Researcher: A loop methionine sits at the heart of this site on a bacterial glutaredoxin. The binder is an antibody Fv, numbered sequentially along each chain.

Target: MTVKVYSTPTCPWCDRVKKYLGELGVEFEEVDVSADRAAAMEMVRKTHQMGVPVVEIGDRFIVGYNPEAIEEALRAESLL

Starting design: VH: EVQLVQSGAEVKKPGASVKVSCKASGYSFISYGIHWVRQAPGQGLEWIGGIILLIDEPIYRRKFQGRVTMTADTSTSTVYMELSSLRSEDTAVYYCARNYEGSFGYWGQGTLVTVSS VL: DVQVTQSPSSLSASVGDRVTITCRSSQSPNESDDEIRLSWYLHKPGKAPQLLIYEISKRASGVPDRFSGSGSGTDFTLTISSLQPEDFATYYCMQLYDFLYTFGQGTKVEIK

In silico complex, binder last:
Amino acid sequence: MTVKVYSTPTCPWCDRVKKYLGELGVEFEEVDVSADRAAAMEMVRKTHQMGVPVVEIGDRFIVGYNPEAIEEALRAESLL
Amino acid sequence: EVQLVQSGAEVKKPGASVKVSCKASGYSFISYGIHWVRQAPGQGLEWIGGIILLIDEPIYRRKFQGRVTMTADTSTSTVYMELSSLRSEDTAVYYCARNYEGSFGYWGQGTLVTVSS
Amino acid sequence: DVQVTQSPSSLSASVGDRVTITCRSSQSPNESDDEIRLSWYLHKPGKAPQLLIYEISKRASGVPDRFSGSGSGTDFTLTISSLQPEDFATYYCMQLYDFLYTFGQGTKVEIK
Repeated sequence: MTVKVYSTPTCPWCDRVKKYLGELGVEFEEVDVSADRAAAMEMVRKTHQMGVPVVEIGDRFIVGYNPEAIEEALRAESLL
Repeated sequence: EVQLVQSGAEVKKPGASVKVSCKASGYSFISYGIHWVRQAPGQGLEWIGGIILLIDEPIYRRKFQGRVTMTADTSTSTVYMELSSLRSEDTAVYYCARNYEGSFGYWGQGTLVTVSS
Repeated sequence: DVQVTQSPSSLSASVGDRVTITCRSSQSPNESDDEIRLSWYLHKPGKAPQLLIYEISKRASGVPDRFSGSGSGTDFTLTISSLQPEDFATYYCMQLYDFLYTFGQGTKVEIK
């Protein structure tokens, strides 16, 4: 499984991303960046974004709720 | 609308400390980093540091390490920058700015800090 | 200690001129997993800086299309295709690399 969602427990846009992936039938791992400092720093290194959500699909990091970019990345990994 | 509103001007003597506030509104406070940038008279812009609010993690430019402290109060959506052991060359306008994808799109109005004997 | 150097430090130009400002980083590109990201800002006295270009070449919202950015590696350029009266200001590039943000020294664009 190569889909991860970087999130926090109180993030509405993170909930929306997870719901969207669920509607597509895509399984994903949740990474709570408020509980995992190393994961938070890697997210910031890869995206230069200091906030969530961020969706990791293969080598791609998609910042925010971006259905077009998410679907493109999923198709590139043959997950959609 | 996104706003960053800073505290008012300060006059300090050498050796003192100053604490500048930056109150954020119009967005989810902890979802973005806040950075501090200053400009001394006749000089360019200088990044001091920033704070990753998700994990309460400050990152400082080495020049300021040991003299600067950045903190946040999530209940008031406010970031603070405290600079200690002030010198005359610390006289500057201090700005807070919101990080988004490696750039600063929203800025506070600036806070003049004057250090004079 | 990364140095970010803008050229020129100042220039005089007339309305309608094409203006080119360069930004060069001393950062070695192979020292970490990160890559150099660069943005451009306009700054006028008494006002906060204004983001013009982010991610090397993307215009910020509301920024006129006469502003464009380009570059790669350690060399970057801001171009103003036809200078307007409101464009007389000081311009800064800012590098992001390995969590550190570094401004160039600035380029003052003055009326000829």

Modeller: That methionine is M50, in a loop running from H48 to V52. Beside it, a helix presents nonpolar M41 and V44 among basic R37, R45 and K46. Binder residues always carry VH or VL here, and the rest are the target's. Every structure and every change in binding is computed, with no measurement to confirm it.

Researcher: Call the best design so far the reference. The first candidate is VH L54I, in CDR-H2, where leucine rests against M50, G51 and V52. Better, worse or a tie?

Modeller: Better, by prediction, so it becomes the reference. Isoleucine keeps G51 and reaches V33. Its earlier branching probably suits that nonpolar surface.

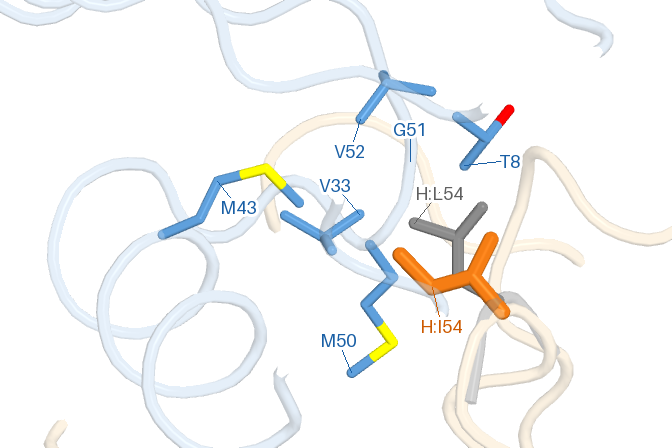
VH L54I, with the old side chain gray, the new one orange, and target T8, V33, M43, M50, G51 and V52 blue. In every panel, a dashed line is a polar contact in that particular model; the description keeps to bonds found in a majority of the models.

Researcher: Next come VH G33E, VH E101Q and VL Y101F. The glycine and tyrosine graze M50, while the CDR-H3 glutamate lies against V63 and hydrogen-bonds to Q49 through its backbone. Improvement or regression?

Modeller: A large predicted regression, with no reliable bound structure. A charge beside nonpolar M50 may be costly, but the edits cannot be separated.

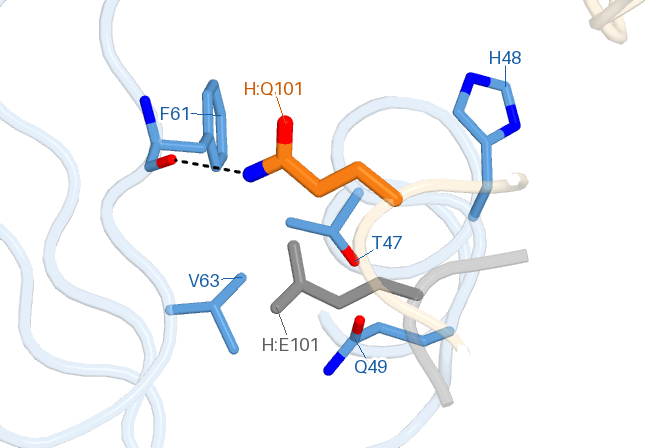
VH E101Q with target T47, H48, Q49, F61 and V63.

Researcher: Take VH E101M at that same Q49 and V63 contact, VL E35L at a position with no steady partner, and VL D98M, replacing a salt bridge to R45. With only those differences, does binding stay the same?

Modeller: No, it is expected to fall sharply. The binder has no dependable placement, so contacts cannot explain why. Removing three acids opposite a basic site may contribute.

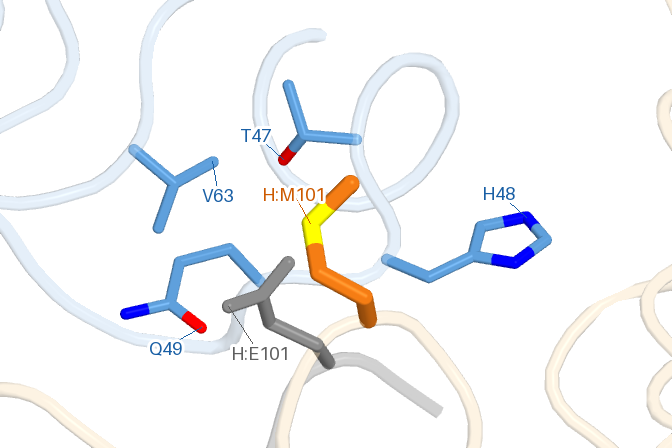
VH E101M with target T47, H48, Q49 and V63.

Researcher: In CDR-L1, VL D34 only brushes R45 and H48. Is VL D34E harmful or helpful?

Modeller: Neither, apparently, in the predictions, so the reference stands. The longer acid forms a salt bridge with R45, perhaps gaining only what it costs to shed water and hold a flexible side chain still.

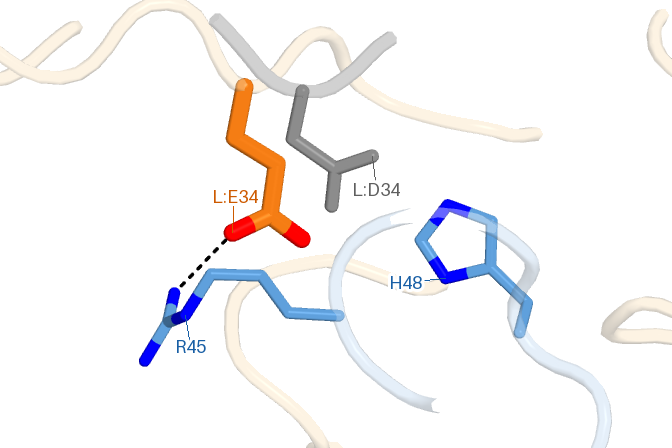
VL D34E with target R45 and H48.

Researcher: How would you tag VH E57Q, VL D34S and VL D98Q together: better, worse or tie? The original acids respectively pair with R37, skim R45 and H48, and pair with R45.

Modeller: Worse, as computed. VH Q57 hydrogen-bonds to R37, while VL S34 just reaches R45 and VL Q98 just reaches H48. Neutral groups probably match these arginines less well, though no single edit can be blamed.

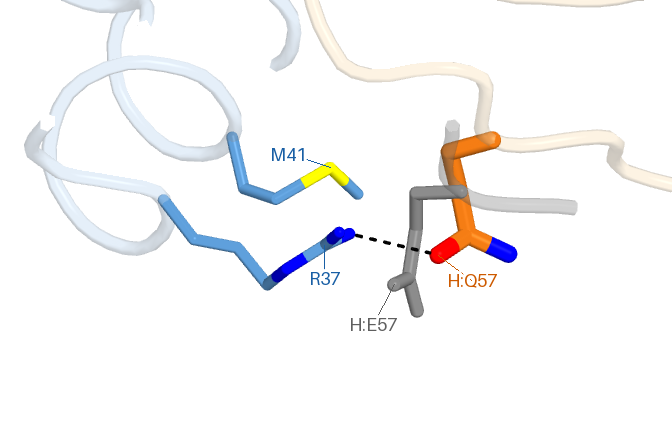
VH E57Q with target R37 and M41.

Researcher: Another candidate combines VH G33A, VH Y100F and VH E101L. The glycine lightly meets M50, the tyrosine lightly meets Q49, and the glutamate contacts Q49 and V63. Does it improve or regress?

Modeller: Predicted binding regresses badly, and there is no trustworthy complex to inspect. Even a methyl group might crowd the space by M50, but either CDR-H3 edit could be responsible instead.

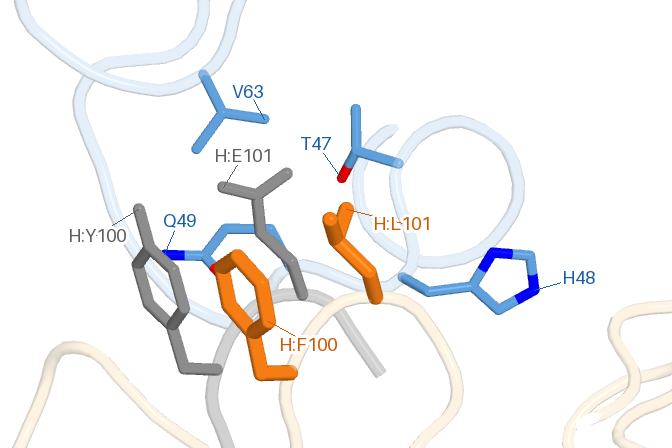
VH E101L and VH Y100F with target T47, H48, Q49 and V63.

Researcher: VL F99, in CDR-L3, lies across M41, V44 and R45. If VL F99Y is the only difference, is binding unchanged?

Modeller: No, modelled binding decreases. Tyrosine keeps that packing and hydrogen-bonds to the M41 backbone, while R45 switches its salt bridge from VL D98 to VL D34. I infer that fitting a hydroxyl into this nonpolar patch costs more than the bond repays.

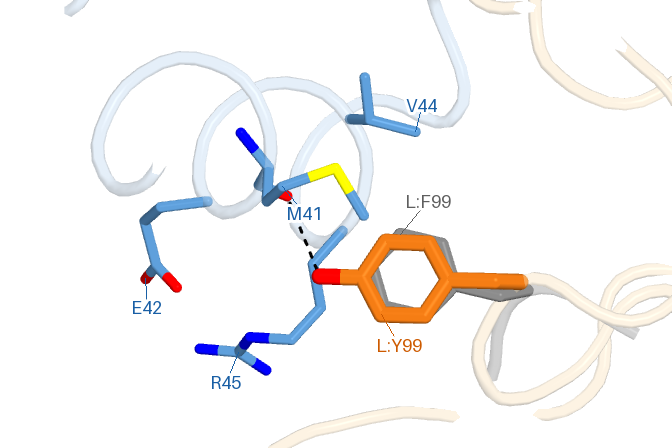
VL F99Y with target M41, E42, V44 and R45.

Researcher: VH I30, in CDR-H1, makes glancing contact with M50. Does VH I30F hurt or help?

Modeller: Neither, the prediction suggests, and it is not kept. The ring skims M50, G51 and V52 without settling against them, so the position seems too peripheral for extra bulk to matter.

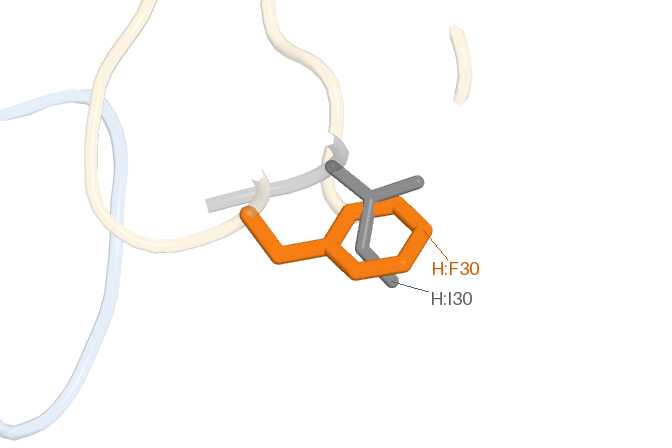
VH I30F, with no target residue near enough to draw.

Researcher: VL D34L puts leucine where aspartate brushes R45 and H48. Better, worse or a tie?

Modeller: Predicted worse. Leucine leans on R45, and neighbouring VL D33 gains a salt bridge to K46, so the contacts alone do not explain the decline. Since glutamate ties and serine appears in a poorer candidate, a negative charge may be useful here.

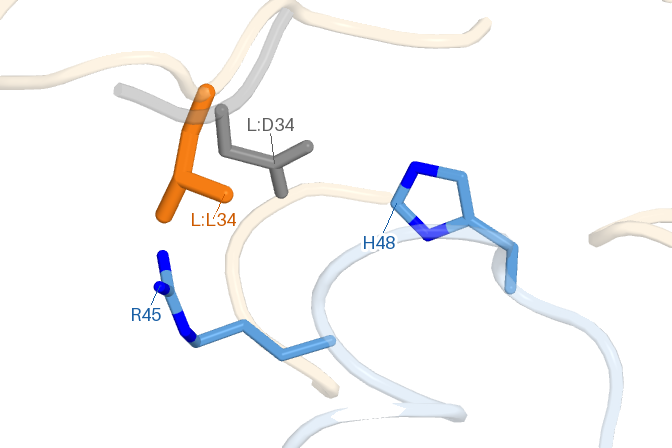
VL D34L with target R45 and H48.

Researcher: Consider VH G33L, VH G102K and VL D98E. The first glycine borders M50, the second shares a backbone-to-backbone hydrogen bond with H48, and the aspartate pairs with R45. Improvement or regression?

Modeller: A steep computed regression, leaving the binding geometry unresolved. Glycine allows close approach and unusual backbone angles, so a large side chain at either position could disturb the fit to the target loop.

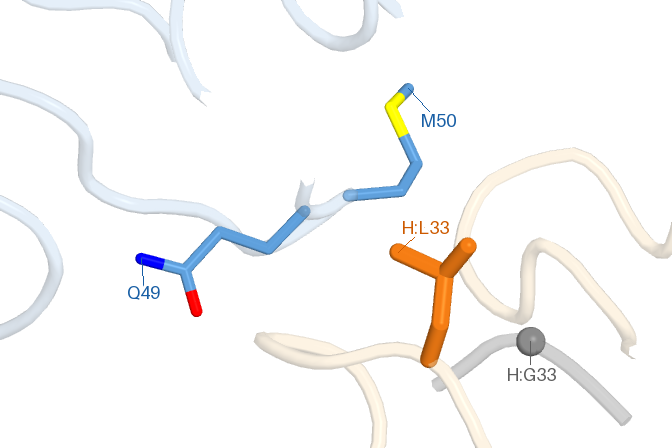
VH G33L with target Q49 and M50.

Researcher: Suppose the only differences are VH E101A, VL E31D and VL L96A. VH E101 contacts Q49 and V63, VL E31 has no consistent partner, and VL L96 presses on H48. Does binding hold level?

Modeller: No, it is predicted to rise greatly, and this becomes the reference. VH A101 retains both contacts, VL D31 still has no steady partner, and VL A96 scarcely reaches H48. Elsewhere, VH N99 gains a hydrogen bond to the M50 backbone, and VL R37 gains one to the K46 backbone. VL D33 takes over the R45 salt bridge from VL D98, and VH I52 leaves M41.

Smaller side chains may let the binder settle against the target's backbone. That fits the longer replacements for VH E101 appearing only in poor candidates, but no edit is isolated.

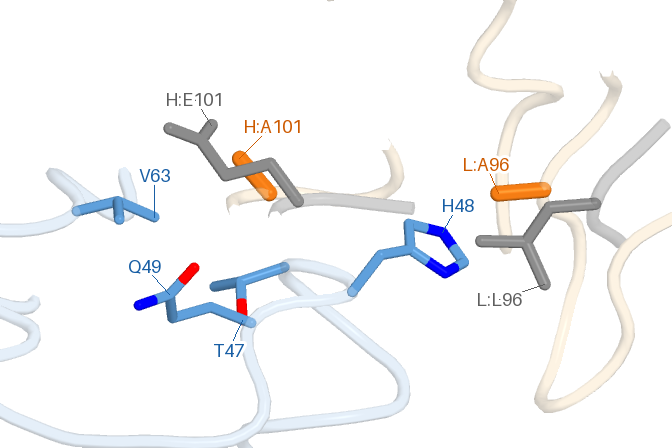
VH E101A and VL L96A with target T47, H48, Q49 and V63.

Researcher: On this reference, VL Y97 in CDR-L3 only grazes H48. Is VL Y97A harmful or helpful?

Modeller: Apparently neither, as modelled, so tyrosine stays. Alanine also grazes H48, suggesting that the ring adds little. The new hydrogen bonds from VH N99 and VL R37 disappear, which cautions against crediting them with the previous gain.

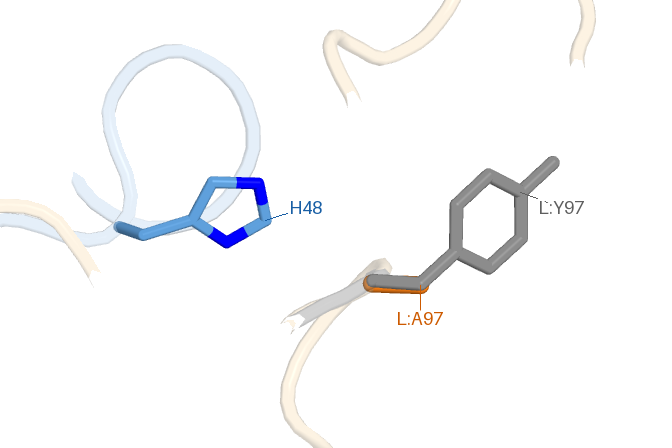
VL Y97A with target H48.

Researcher: VH E57W replaces the CDR-H2 acid paired with R37. Which tag fits: better, worse or tie?

Modeller: Worse, by prediction. Tryptophan rests on M41, but the salt bridge goes, as does a hydrogen bond from the VL D98 backbone to H48. Together with the candidate containing VH E57Q, this suggests that charge matters more here than added surface.

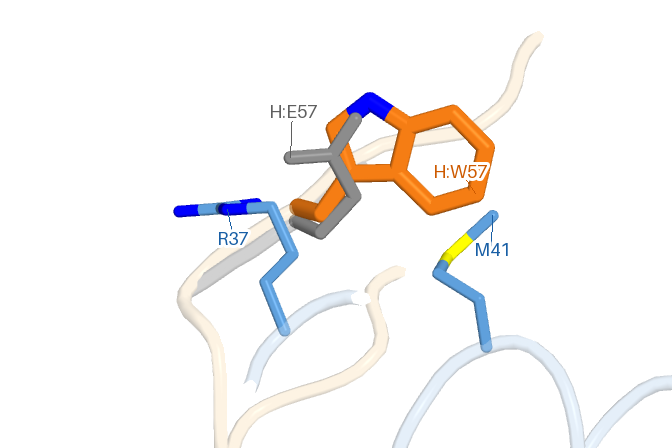
VH E57W with target R37 and M41.

Researcher: What about VH I52R, VH G102L and VL D98P? The isoleucine sits against V44 and M50, and the other two hydrogen-bond to H48 through their backbones. An improvement or a regression?

Modeller: A severe predicted regression, with no credible docking. Arginine brings charge to a nonpolar contact, while leucine and proline may distort the backbone around H48. Any of them could contribute.

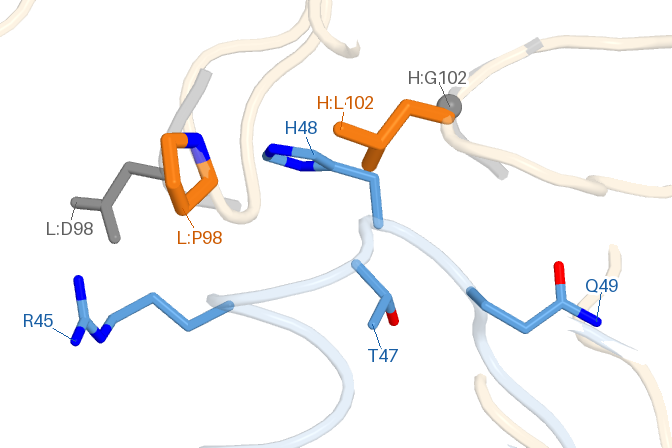
VH G102L and VL D98P, laid onto the reference's pose, with target R45, T47, H48 and Q49.

Researcher: Now take VH G33I, VL A96V and VL F99L. The glycine and alanine lightly touch M50 and H48 respectively, and the phenylalanine covers M41, V44 and R45. With nothing else changed, does binding remain the same?

Modeller: No, expected binding drops steeply, and the placement is too uncertain to give contacts. Branched side chains may crowd the target loop, while leucine offers the helix less surface than the ring.

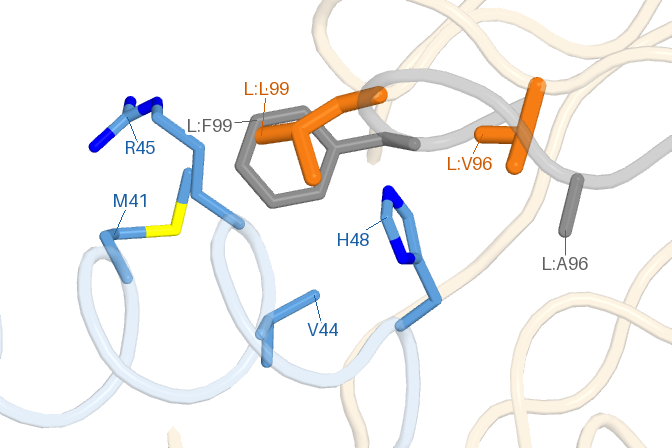
VL F99L and VL A96V with target M41, V44, R45 and H48.

Researcher: Which design comes out best overall?

Modeller: The one carrying VH L54I, VH E101A, VL E31D and VL L96A. It is predicted to bind far better than the start, with moderate confidence in its interface.

Final design: VH: EVQLVQSGAEVKKPGASVKVSCKASGYSFISYGIHWVRQAPGQGLEWIGGIILIIDEPIYRRKFQGRVTMTADTSTSTVYMELSSLRSEDTAVYYCARNYAGSFGYWGQGTLVTVSS VL: DVQVTQSPSSLSASVGDRVTITCRSSQSPNDSDDEIRLSWYLHKPGKAPQLLIYEISKRASGVPDRFSGSGSGTDFTLTISSLQPEDFATYYCMQAYDFLYTFGQGTKVEIK

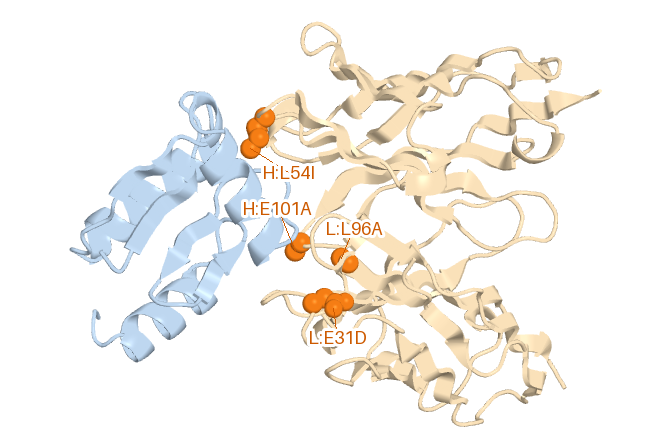
The whole final complex, with the target pale blue, the binder pale orange, and side chains that differ from the start as orange spheres.

Researcher: So what does this target want from a binder?

Modeller: The predictions favor a close fit to its loop. VH H35, VH I52, VH N99 and VL Y101 surround M50, while the backbones of VH A101, VH G102 and VL D98 hydrogen-bond to Q49 or H48. Small side chains seem to suit this region, namely VH G33, VH A101, VH G102 and VL A96, although that evidence comes entirely from combined edits.

Along the helices, they favor nonpolar packing: VH I54 on V33, VH I55 on A40 and M41, and VL F99 across M41, V44 and R45. Acids should face the basic residues, with VH E57 at R37, VL D33 at R45 and K46, and an acid kept at VL position 34.

They argue against enlarging those glycines, stripping the acids that face the arginines, or adding a hydroxyl to VL F99. An extra contact alone is no assurance of better predicted binding.